Designing a minibinder against a DUF4180 domain protein

The surface covered by this binder is made of helices and adjoining loops, with a mixture of nonpolar, polar and charged side chains. It belongs to a DUF4180 domain-containing protein from the Bacteroidota/Chlorobiota group.

Target sequence: MDVGIVHGADHAYVKGEAGHALVKNERDLIDLIGFCGEHHADRVLLFAENLPEKFFELSSGEAGMVLQKFANYRVKVAAVLPASLVRGKFGEFVCETNRGGQFRVFQSPDQAVQWLAAD

Starting binder, 80 residues long: MARKRRKYLSPEDFDRVYERVLAAARRGLSDEELRAEVRRIYLEAMTAVSDLPPEEIERVVEAAVKWLMFVARREKARAQ

A model of the two together, with the target as the first chain:
């Protein structure tokens, strides 16, 4: 699995490797969550390429399924996405989720990391 | 015909499992006993709803127990 552990001052997080497919199906997602538990991390940083294309097609139901799984396991997720992917119905969805504390989308990796490090 | 089974726990099924895991963590079990209990809880829930082959269910349970033990150990420490 193309992931690593990043150790911060107060929290560790699992980081997806940029440019690699990671969460292709629900089994991959469960395996990722197991990796989080194994390394005592409940925070994940993902890049656009780590997520399936259908994740960005809101009507597919893929984003709902993926994020529901992370929420079930109380794993906080930040996604670094280019602005071009944050449009239409998916963009409206992001606006709603960015008001919460479970999943947020950023264009800046630094801002994503800062949010993951916060309590 | 019964309802179509699913591959993984629903959010509601998972919430019930999660609360049972927290309760087990408060029972003063050893780490080994706690791991066995967490595994039993999740496996029971998966077997009740999942249409995955048995070997796939075992893989899912193994991964989920890794995370649930992280939660359970944290709860055990808090309850001390």
């Amino acid at each position: 699995m193309d992931v690593g552990i990043v150790h911060g001052a107060d929290h560790a997080y699992v980081k997806g490797e940029a440019g690699h497919a990671l969460v292709k199906n629900e089994r991959d997602l469960i395996d990722l969550i197991g990796f989080c538990g194994e390394h005592h991390a409940d925070r994940v940083l993902l890049f656009a390429e780590n997520l399936p294309e259908k994740f960005f097609e809101l009507s597919s139901g893929e984003a709902g399924m993926v994020l529901q799984k992370f929420a079930n396991y109380r794993v906080k997720v930040a996604a670094v996405l280019p602005a071009s992917l944050v449009r239409g119905k998916f963009g409206e969805f992001v606006c709603e989720t960015n008001r919460g504390g479970q999943f947020r989308v950023f264009q800046s990796p630094d801002q994503a990391v800062q949010w993951l490090a916060a309590d | 015909m019964a309802r179509k089974r699913r591959k993984y726990l629903s959010p509601e099924d998972f919430d019930r499992v999660y609360e049972r895991v927290l309760a087990a963590a408060r029972r003063g079990l050893s780490d080994e006993e706690l791991r066995a209990e967490v595994r039993r809880i999740y496996l029971e829930a998966m077997t009740a709803v999942s249409d995955l082959p048995p070997e796939e269910i075992e893989r899912v349970v193994e991964a989920a127990v890794k995370w649930l033990m992280f939660v359970a150990r944290r709860e055990k420490a808090r309850a001390q």

Every structure and every verdict on binding here comes from computation, not measurement. Each trial makes one or more substitutions in the best binder so far, called the reference, and is compared with it.

Trial 1. Q: What does K66Y do in the binder's third helix? A: The ranking is essentially unchanged, and the starting design remains the reference. That design cannot be placed reliably on the target. In the variant, Tyr66 rests against target Leu67, Gln68 and Ala71, but these contacts bring no predicted advantage.

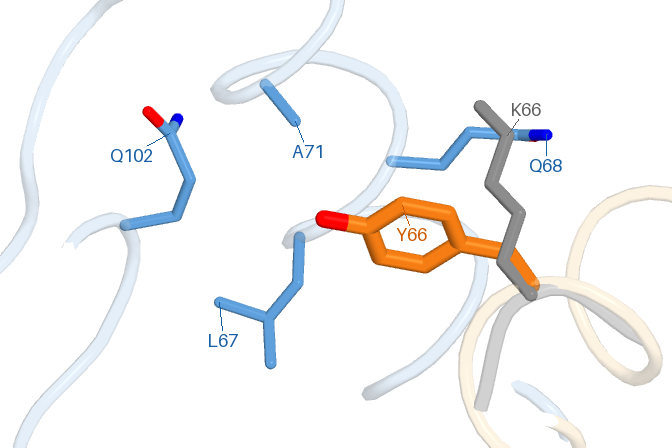
K66Y with the old binder laid onto the new pose, showing the old side chain in gray, the new in orange, and target Leu67, Gln68 and Ala71 in blue. Throughout, dashed lines are the polar contacts of just the one model drawn; the description keeps to bonds found in a majority of the models.

Trial 2. Q: How does E56D, in the same helix, fare? A: It ranks worse and is dropped. Aspartate keeps the negative charge on a shorter side chain. Neither design has a dependable placement, so contacts cannot explain the loss.

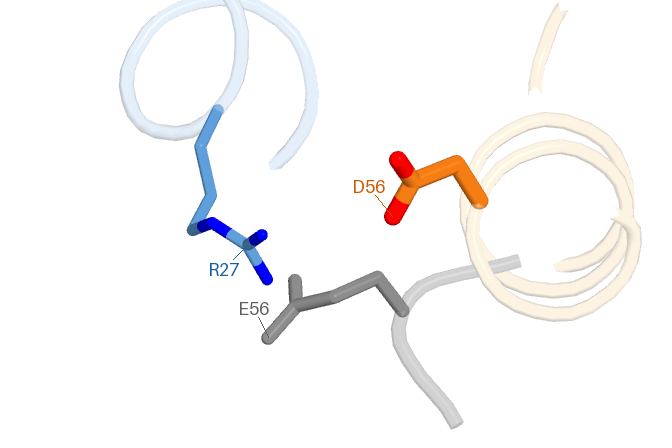
E56D, shown with target Arg27.

Trial 3. Q: What follows from W67Y, also in helix 3? A: A large predicted gain, making this the new reference. The previously unplaced binder now settles with Tyr67 against target Ile33, Cys36, Gly37, Asp42, Tyr73 and Val75, and hydrogen-bonded to the backbone of Tyr73. Tyrosine probably suits this spot because its smaller ring fits the largely nonpolar surface while its hydroxyl can reach a polar partner.

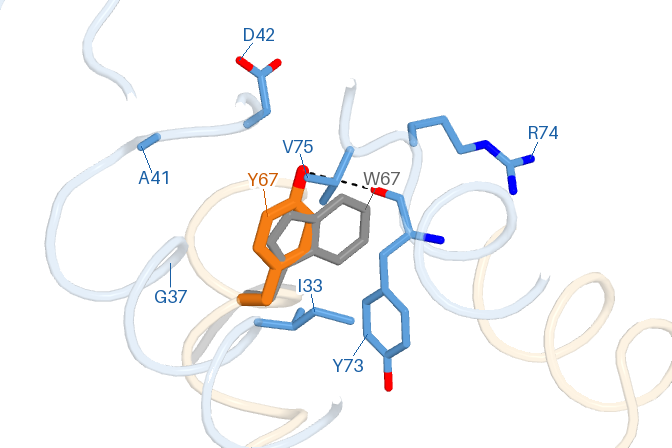
W67Y among target Ile33, Gly37, Asp42, Tyr73 and Val75.

Trial 4. Q: What is the effect of A64N, one helical turn earlier? A: The predicted effect is positive, and the substitution is kept. Ala64 only grazes target Ile30 and Tyr73, whereas Asn64 lies against Tyr73 and hydrogen-bonds to it. Binder Tyr42 gives up its own bond to that residue, so the benefit may come from better packing or a better-placed bond.

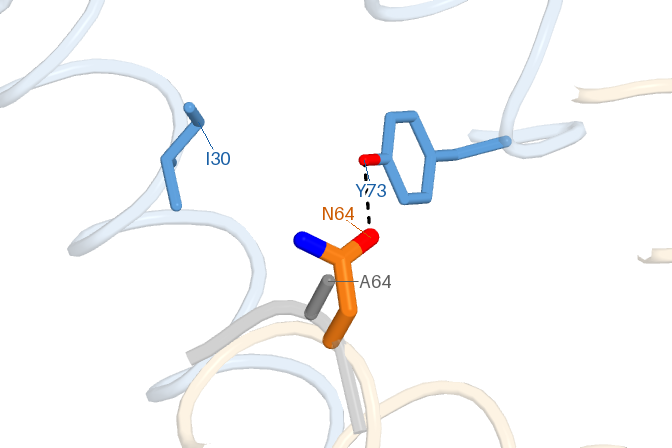
A64N beside target Ile30 and Tyr73.

Trial 5. Q: How does Y18R/E19K/E56Q/K66R, spanning helices 1 and 3, compare? A: It ranks far worse and is discarded. In the reference, binder Tyr18 leans on target Arg74 and binder Glu19 just reaches it, while binder Glu56 and Lys66 form salt bridges with target Arg27 and Glu38, respectively. The variant has no reliable placement. A more positive binder may be repelled by the target's arginines, though no single substitution can be blamed.

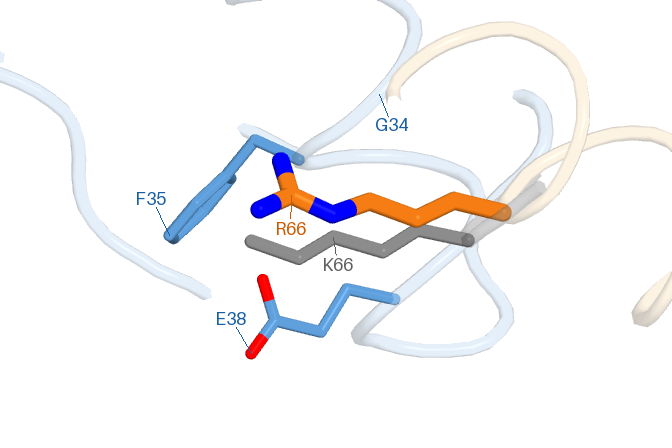
K66R with target Gly34, Phe35 and Glu38.

Trial 6. Q: What happens with K66F alone? A: It is predicted to diminish binding greatly, so the reference stands. Lys66 lies over target Gly34 and pairs with target Glu38. Phenylalanine cannot form that salt bridge, and the binder adopts a different pose in which Phe66 meets target Gln68. The charge pair may help set the orientation, which would explain why K66Y costs nothing in trial 1, where there is no settled pose to lose.

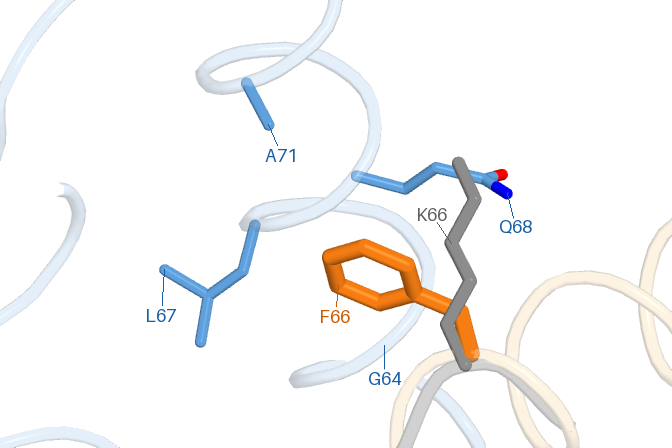
K66F with target Leu67, Gln68 and Ala71, the old binder laid onto the new pose.

Trial 7. Q: Where does K4R/Y8F/P11G/V60I, in the opening loop and helices 1 and 3, rank? A: It ranks better, and all four substitutions carry forward. Tyr8 touches target Glu26 and Ile30, while Phe8 also reaches target Leu29, Lys69 and Tyr73, perhaps because a ring without a hydroxyl is easier to bury. Ile60, like the valine before it, sits on target Ile30. Binder position 4 has no lasting contact either way, and position 11 stays marginal.

Elsewhere, binder Lys7 gains contact with target Glu26 and Ile30, and binder Arg59 pairs with target Asp31. The hydrogen bond from binder Asp15 to target Asn72 and the salt bridge from binder Glu56 to target Arg27 disappear. Credit belongs to the set as a whole.

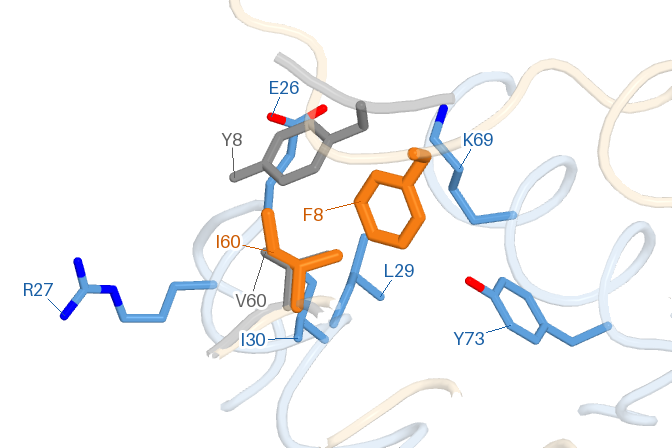
Y8F and V60I with target Glu26, Leu29, Ile30, Lys69 and Tyr73.

Trial 8. Q: What does G11Q do in helix 1? A: The predicted effect is neutral, and Gly11 stays. Glycine only brushes target Asn72, whereas glutamine rests on it and hydrogen-bonds to target Gln68. A polar contact at the rim may do little more than replace bonds to water.

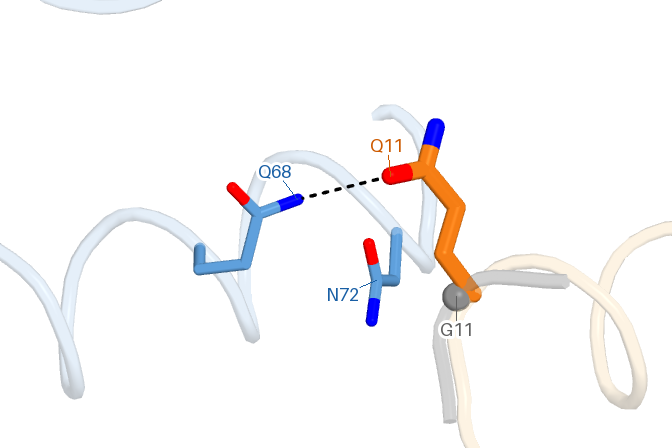
G11Q beside target Gln68 and Asn72.

Trial 9. Q: How does F14V/R59E/I60K/F70W, in helices 1 and 3, fare? A: It is expected to be a much weaker binder and is set aside. In the reference, Phe14 covers target Asn72 and Tyr73, Arg59 pairs with target Asp31, Ile60 meets target Ile30, and Phe70 spans target Gly37, His40, Ala41 and Asp42. The variant cannot be positioned with confidence. Shrinking one side chain, enlarging another, facing acid with acid and putting a charge on a nonpolar residue could each contribute.

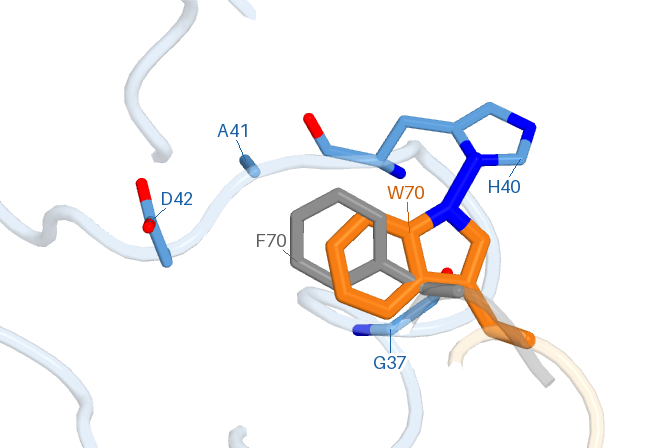
F70W with target Gly37, His40, Ala41 and Asp42.

Trial 10. Q: What comes of F8Y/F14M/Y18H/I60V, which restores two starting residues and alters two in helix 1? A: A large predicted loss, leaving the reference in place. Tyr8 retains only target Glu26 and Ile30, and Val60 scarcely reaches the latter. Binder Lys7 loses both those partners, and binder Tyr67 loses target Cys36. Met14 still meets target Asn72 and Tyr73, and His18 still meets target Arg74. Thinner packing around target Ile30 is a plausible cause, although the helix 1 substitutions may also matter.

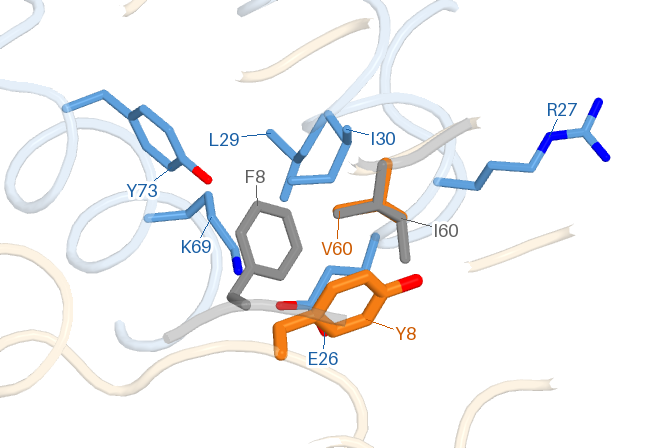
F8Y and I60V with target Glu26, Leu29, Ile30, Lys69 and Tyr73.

Trial 11. Q: How does K7F/L9P/Y18F/N64Q, in the loop and helices 1 and 3, compare? A: It ranks far worse and is not kept. Gln64 retains a hydrogen bond to target Tyr73, adds others to target Lys69 and the Ile30 backbone, and touches target Ile30 and Ile33. Binder Phe18 keeps target Arg74 and, like binder Leu68, gains target Tyr73. However, Phe7 lacks the lysine's contact with target Ile30, and binder Phe8 loses target Tyr73. Position 9 still only skims target Asn72. The contacts do not readily explain so large a drop, though proline may strain the loop or glutamine crowd its neighbours.

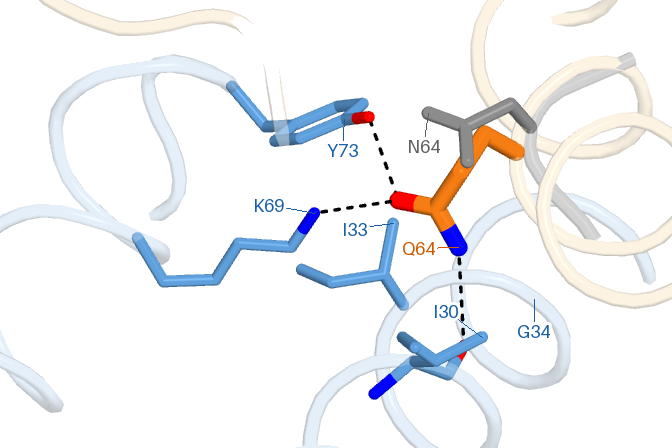
N64Q among target Ile30, Ile33, Lys69 and Tyr73.

Trial 12. Q: What does S10N/D31E/N64L/Y67W do, across the loop and helices 2 and 3? A: The predicted effect is strongly negative, and the reference holds. Leu64 touches target Ile30 and Tyr73, and Trp67 covers much the same surface as Tyr67, but both positions lose their hydrogen bonds to target Tyr73. Binder Asn10 and Glu31 make no lasting contact. Binder Lys7 leaves target Glu26 and Ile30, and binder Phe8 leaves target Lys69, although binder Glu56 regains target Arg27. The missing hydrogen bonds are a likely factor, consistent with trials 3 and 4, but are not isolated here.

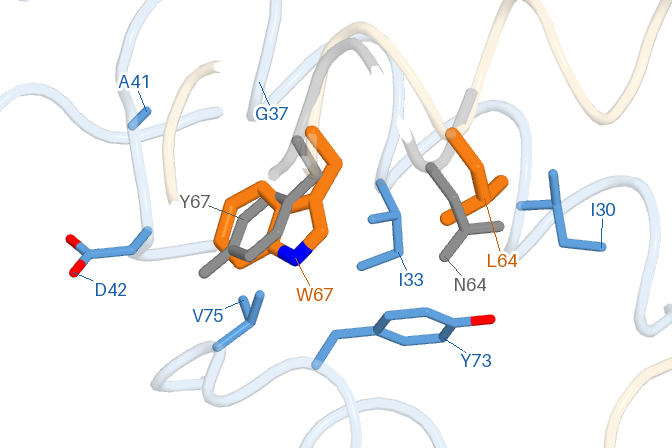
Y67W and N64L with target Ile30, Ile33, Gly37, Asp42, Tyr73 and Val75.

Trial 13. Q: What follows from K7E/F8S/Y18Q/Y42W, in the loop and the first two helices? A: The set is predicted to diminish binding sharply and is dropped. No trustworthy pose remains. Glu7 puts an acid where lysine meets target Glu26, Ser8 removes the ring lying on target Leu29 and Ile30, and Gln18 removes the ring on target Arg74. Any of these could hurt, and Y42W cannot be excluded, even though binder Tyr42 has no persistent target contact in the reference.

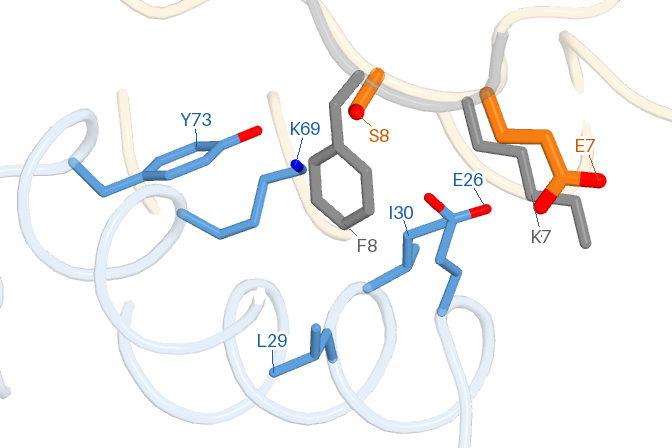
F8S and K7E with target Glu26, Leu29, Ile30 and Tyr73, the variant laid onto the earlier design's pose.

Trial 14. Q: Where does F8W/S10F/Y42F/Y67G, in the loop and helices 2 and 3, rank? A: Far worse than the reference, which is retained. The variant's placement is uncertain. Glycine strips away the Tyr67 ring that covers target Ile33, Cys36 and Val75, and it tends to destabilize helices. Tryptophan may also be too bulky for Phe8's place by target Leu29 and Ile30. Binder Ser10 and Tyr42 have little or no contact to lose, but the four effects cannot be separated.

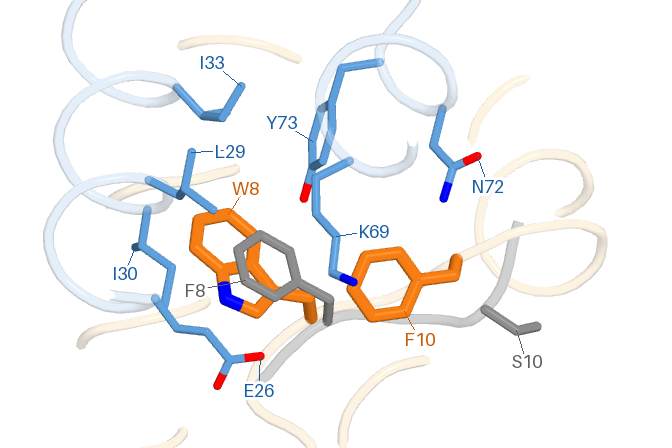
F8W and S10F with target Leu29, Ile30, Asn72 and Tyr73, the variant laid onto the earlier design's pose.

Trial 15. Q: What is the effect of Y18T alone, in helix 1? A: A large predicted loss, so Tyr18 stays. Its ring lies against target Arg74, and with threonine the binder has no well-defined pose. A short, branched side chain probably cannot replace the broad face that a ring offers arginine, and it is also less suited to a helix.

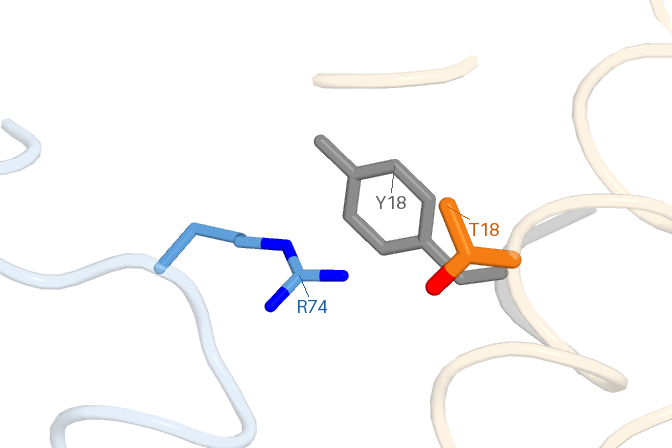
Y18T beside target Arg74.

Trial 16. Q: How does K66E, in helix 3, fare? A: It is expected to be a far weaker binder and is discarded. Lys66 crosses target Gly34 to pair with target Glu38, whereas the variant cannot be placed reliably. Reversing the charge probably turns attraction into repulsion, in keeping with the cost of removing it in trial 6.

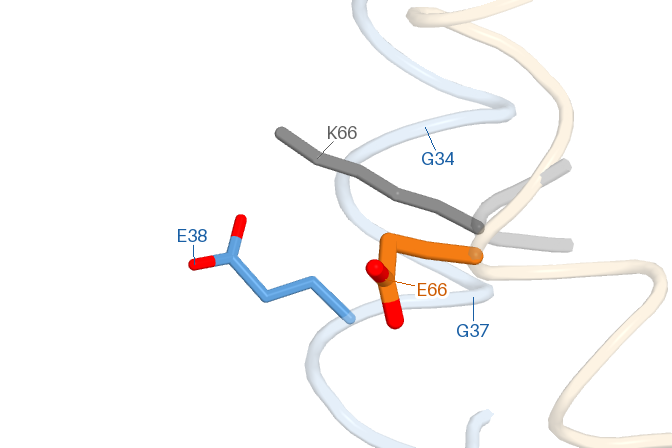
K66E with target Gly34, Gly37 and Glu38, the variant laid onto the earlier design's pose.

The best design overall is the one from trial 7. It carries K4R/Y8F/P11G/V60I/A64N/W67Y, ranks far better than the start and has a confidently predicted interface.

Final sequence: MARRRRKFLSGEDFDRVYERVLAAARRGLSDEELRAEVRRIYLEAMTAVSDLPPEEIERIVEANVKYLMFVARREKARAQ

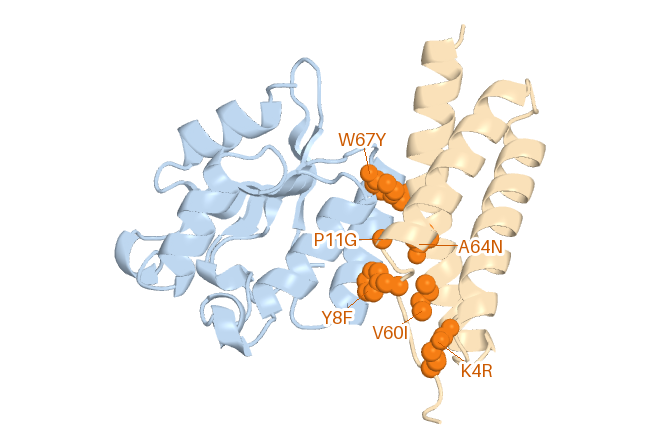
The whole final complex, with the target pale blue, the binder pale orange and the side chains that differ from the start as orange spheres.

Against this target, the predictions favor a helix that combines packing with well-placed polar groups. Single substitutions support tyrosine at binder position 67, covering target Ile33, Cys36 and Val75 and bonding to the target's Tyr73 backbone, and asparagine at 64, bonding to that same tyrosine. They also support lysine at 66, opposite target Glu38, and tyrosine at 18 in helix 1, against target Arg74.

Less directly, grouped substitutions favor binder Lys7, Phe8 and Ile60 around target Ile30, Phe14 on target Asn72 and Tyr73, Phe70 on the target's His40 to Asp42 loop, and Arg59 facing target Asp31, despite the like charge of nearby target Arg27. The final model also pairs binder Asp15 with target Arg74 and binder Arg74 with target Asp42, and sets binder Ala63 on target Ile30, although no trial varies these positions.

The predictions disfavor tryptophan at binder position 67, phenylalanine or glutamate at 66, and threonine at 18, as well as combinations that strip the interface of its rings or put a charge at 60. They do not reliably reward extra contacts alone.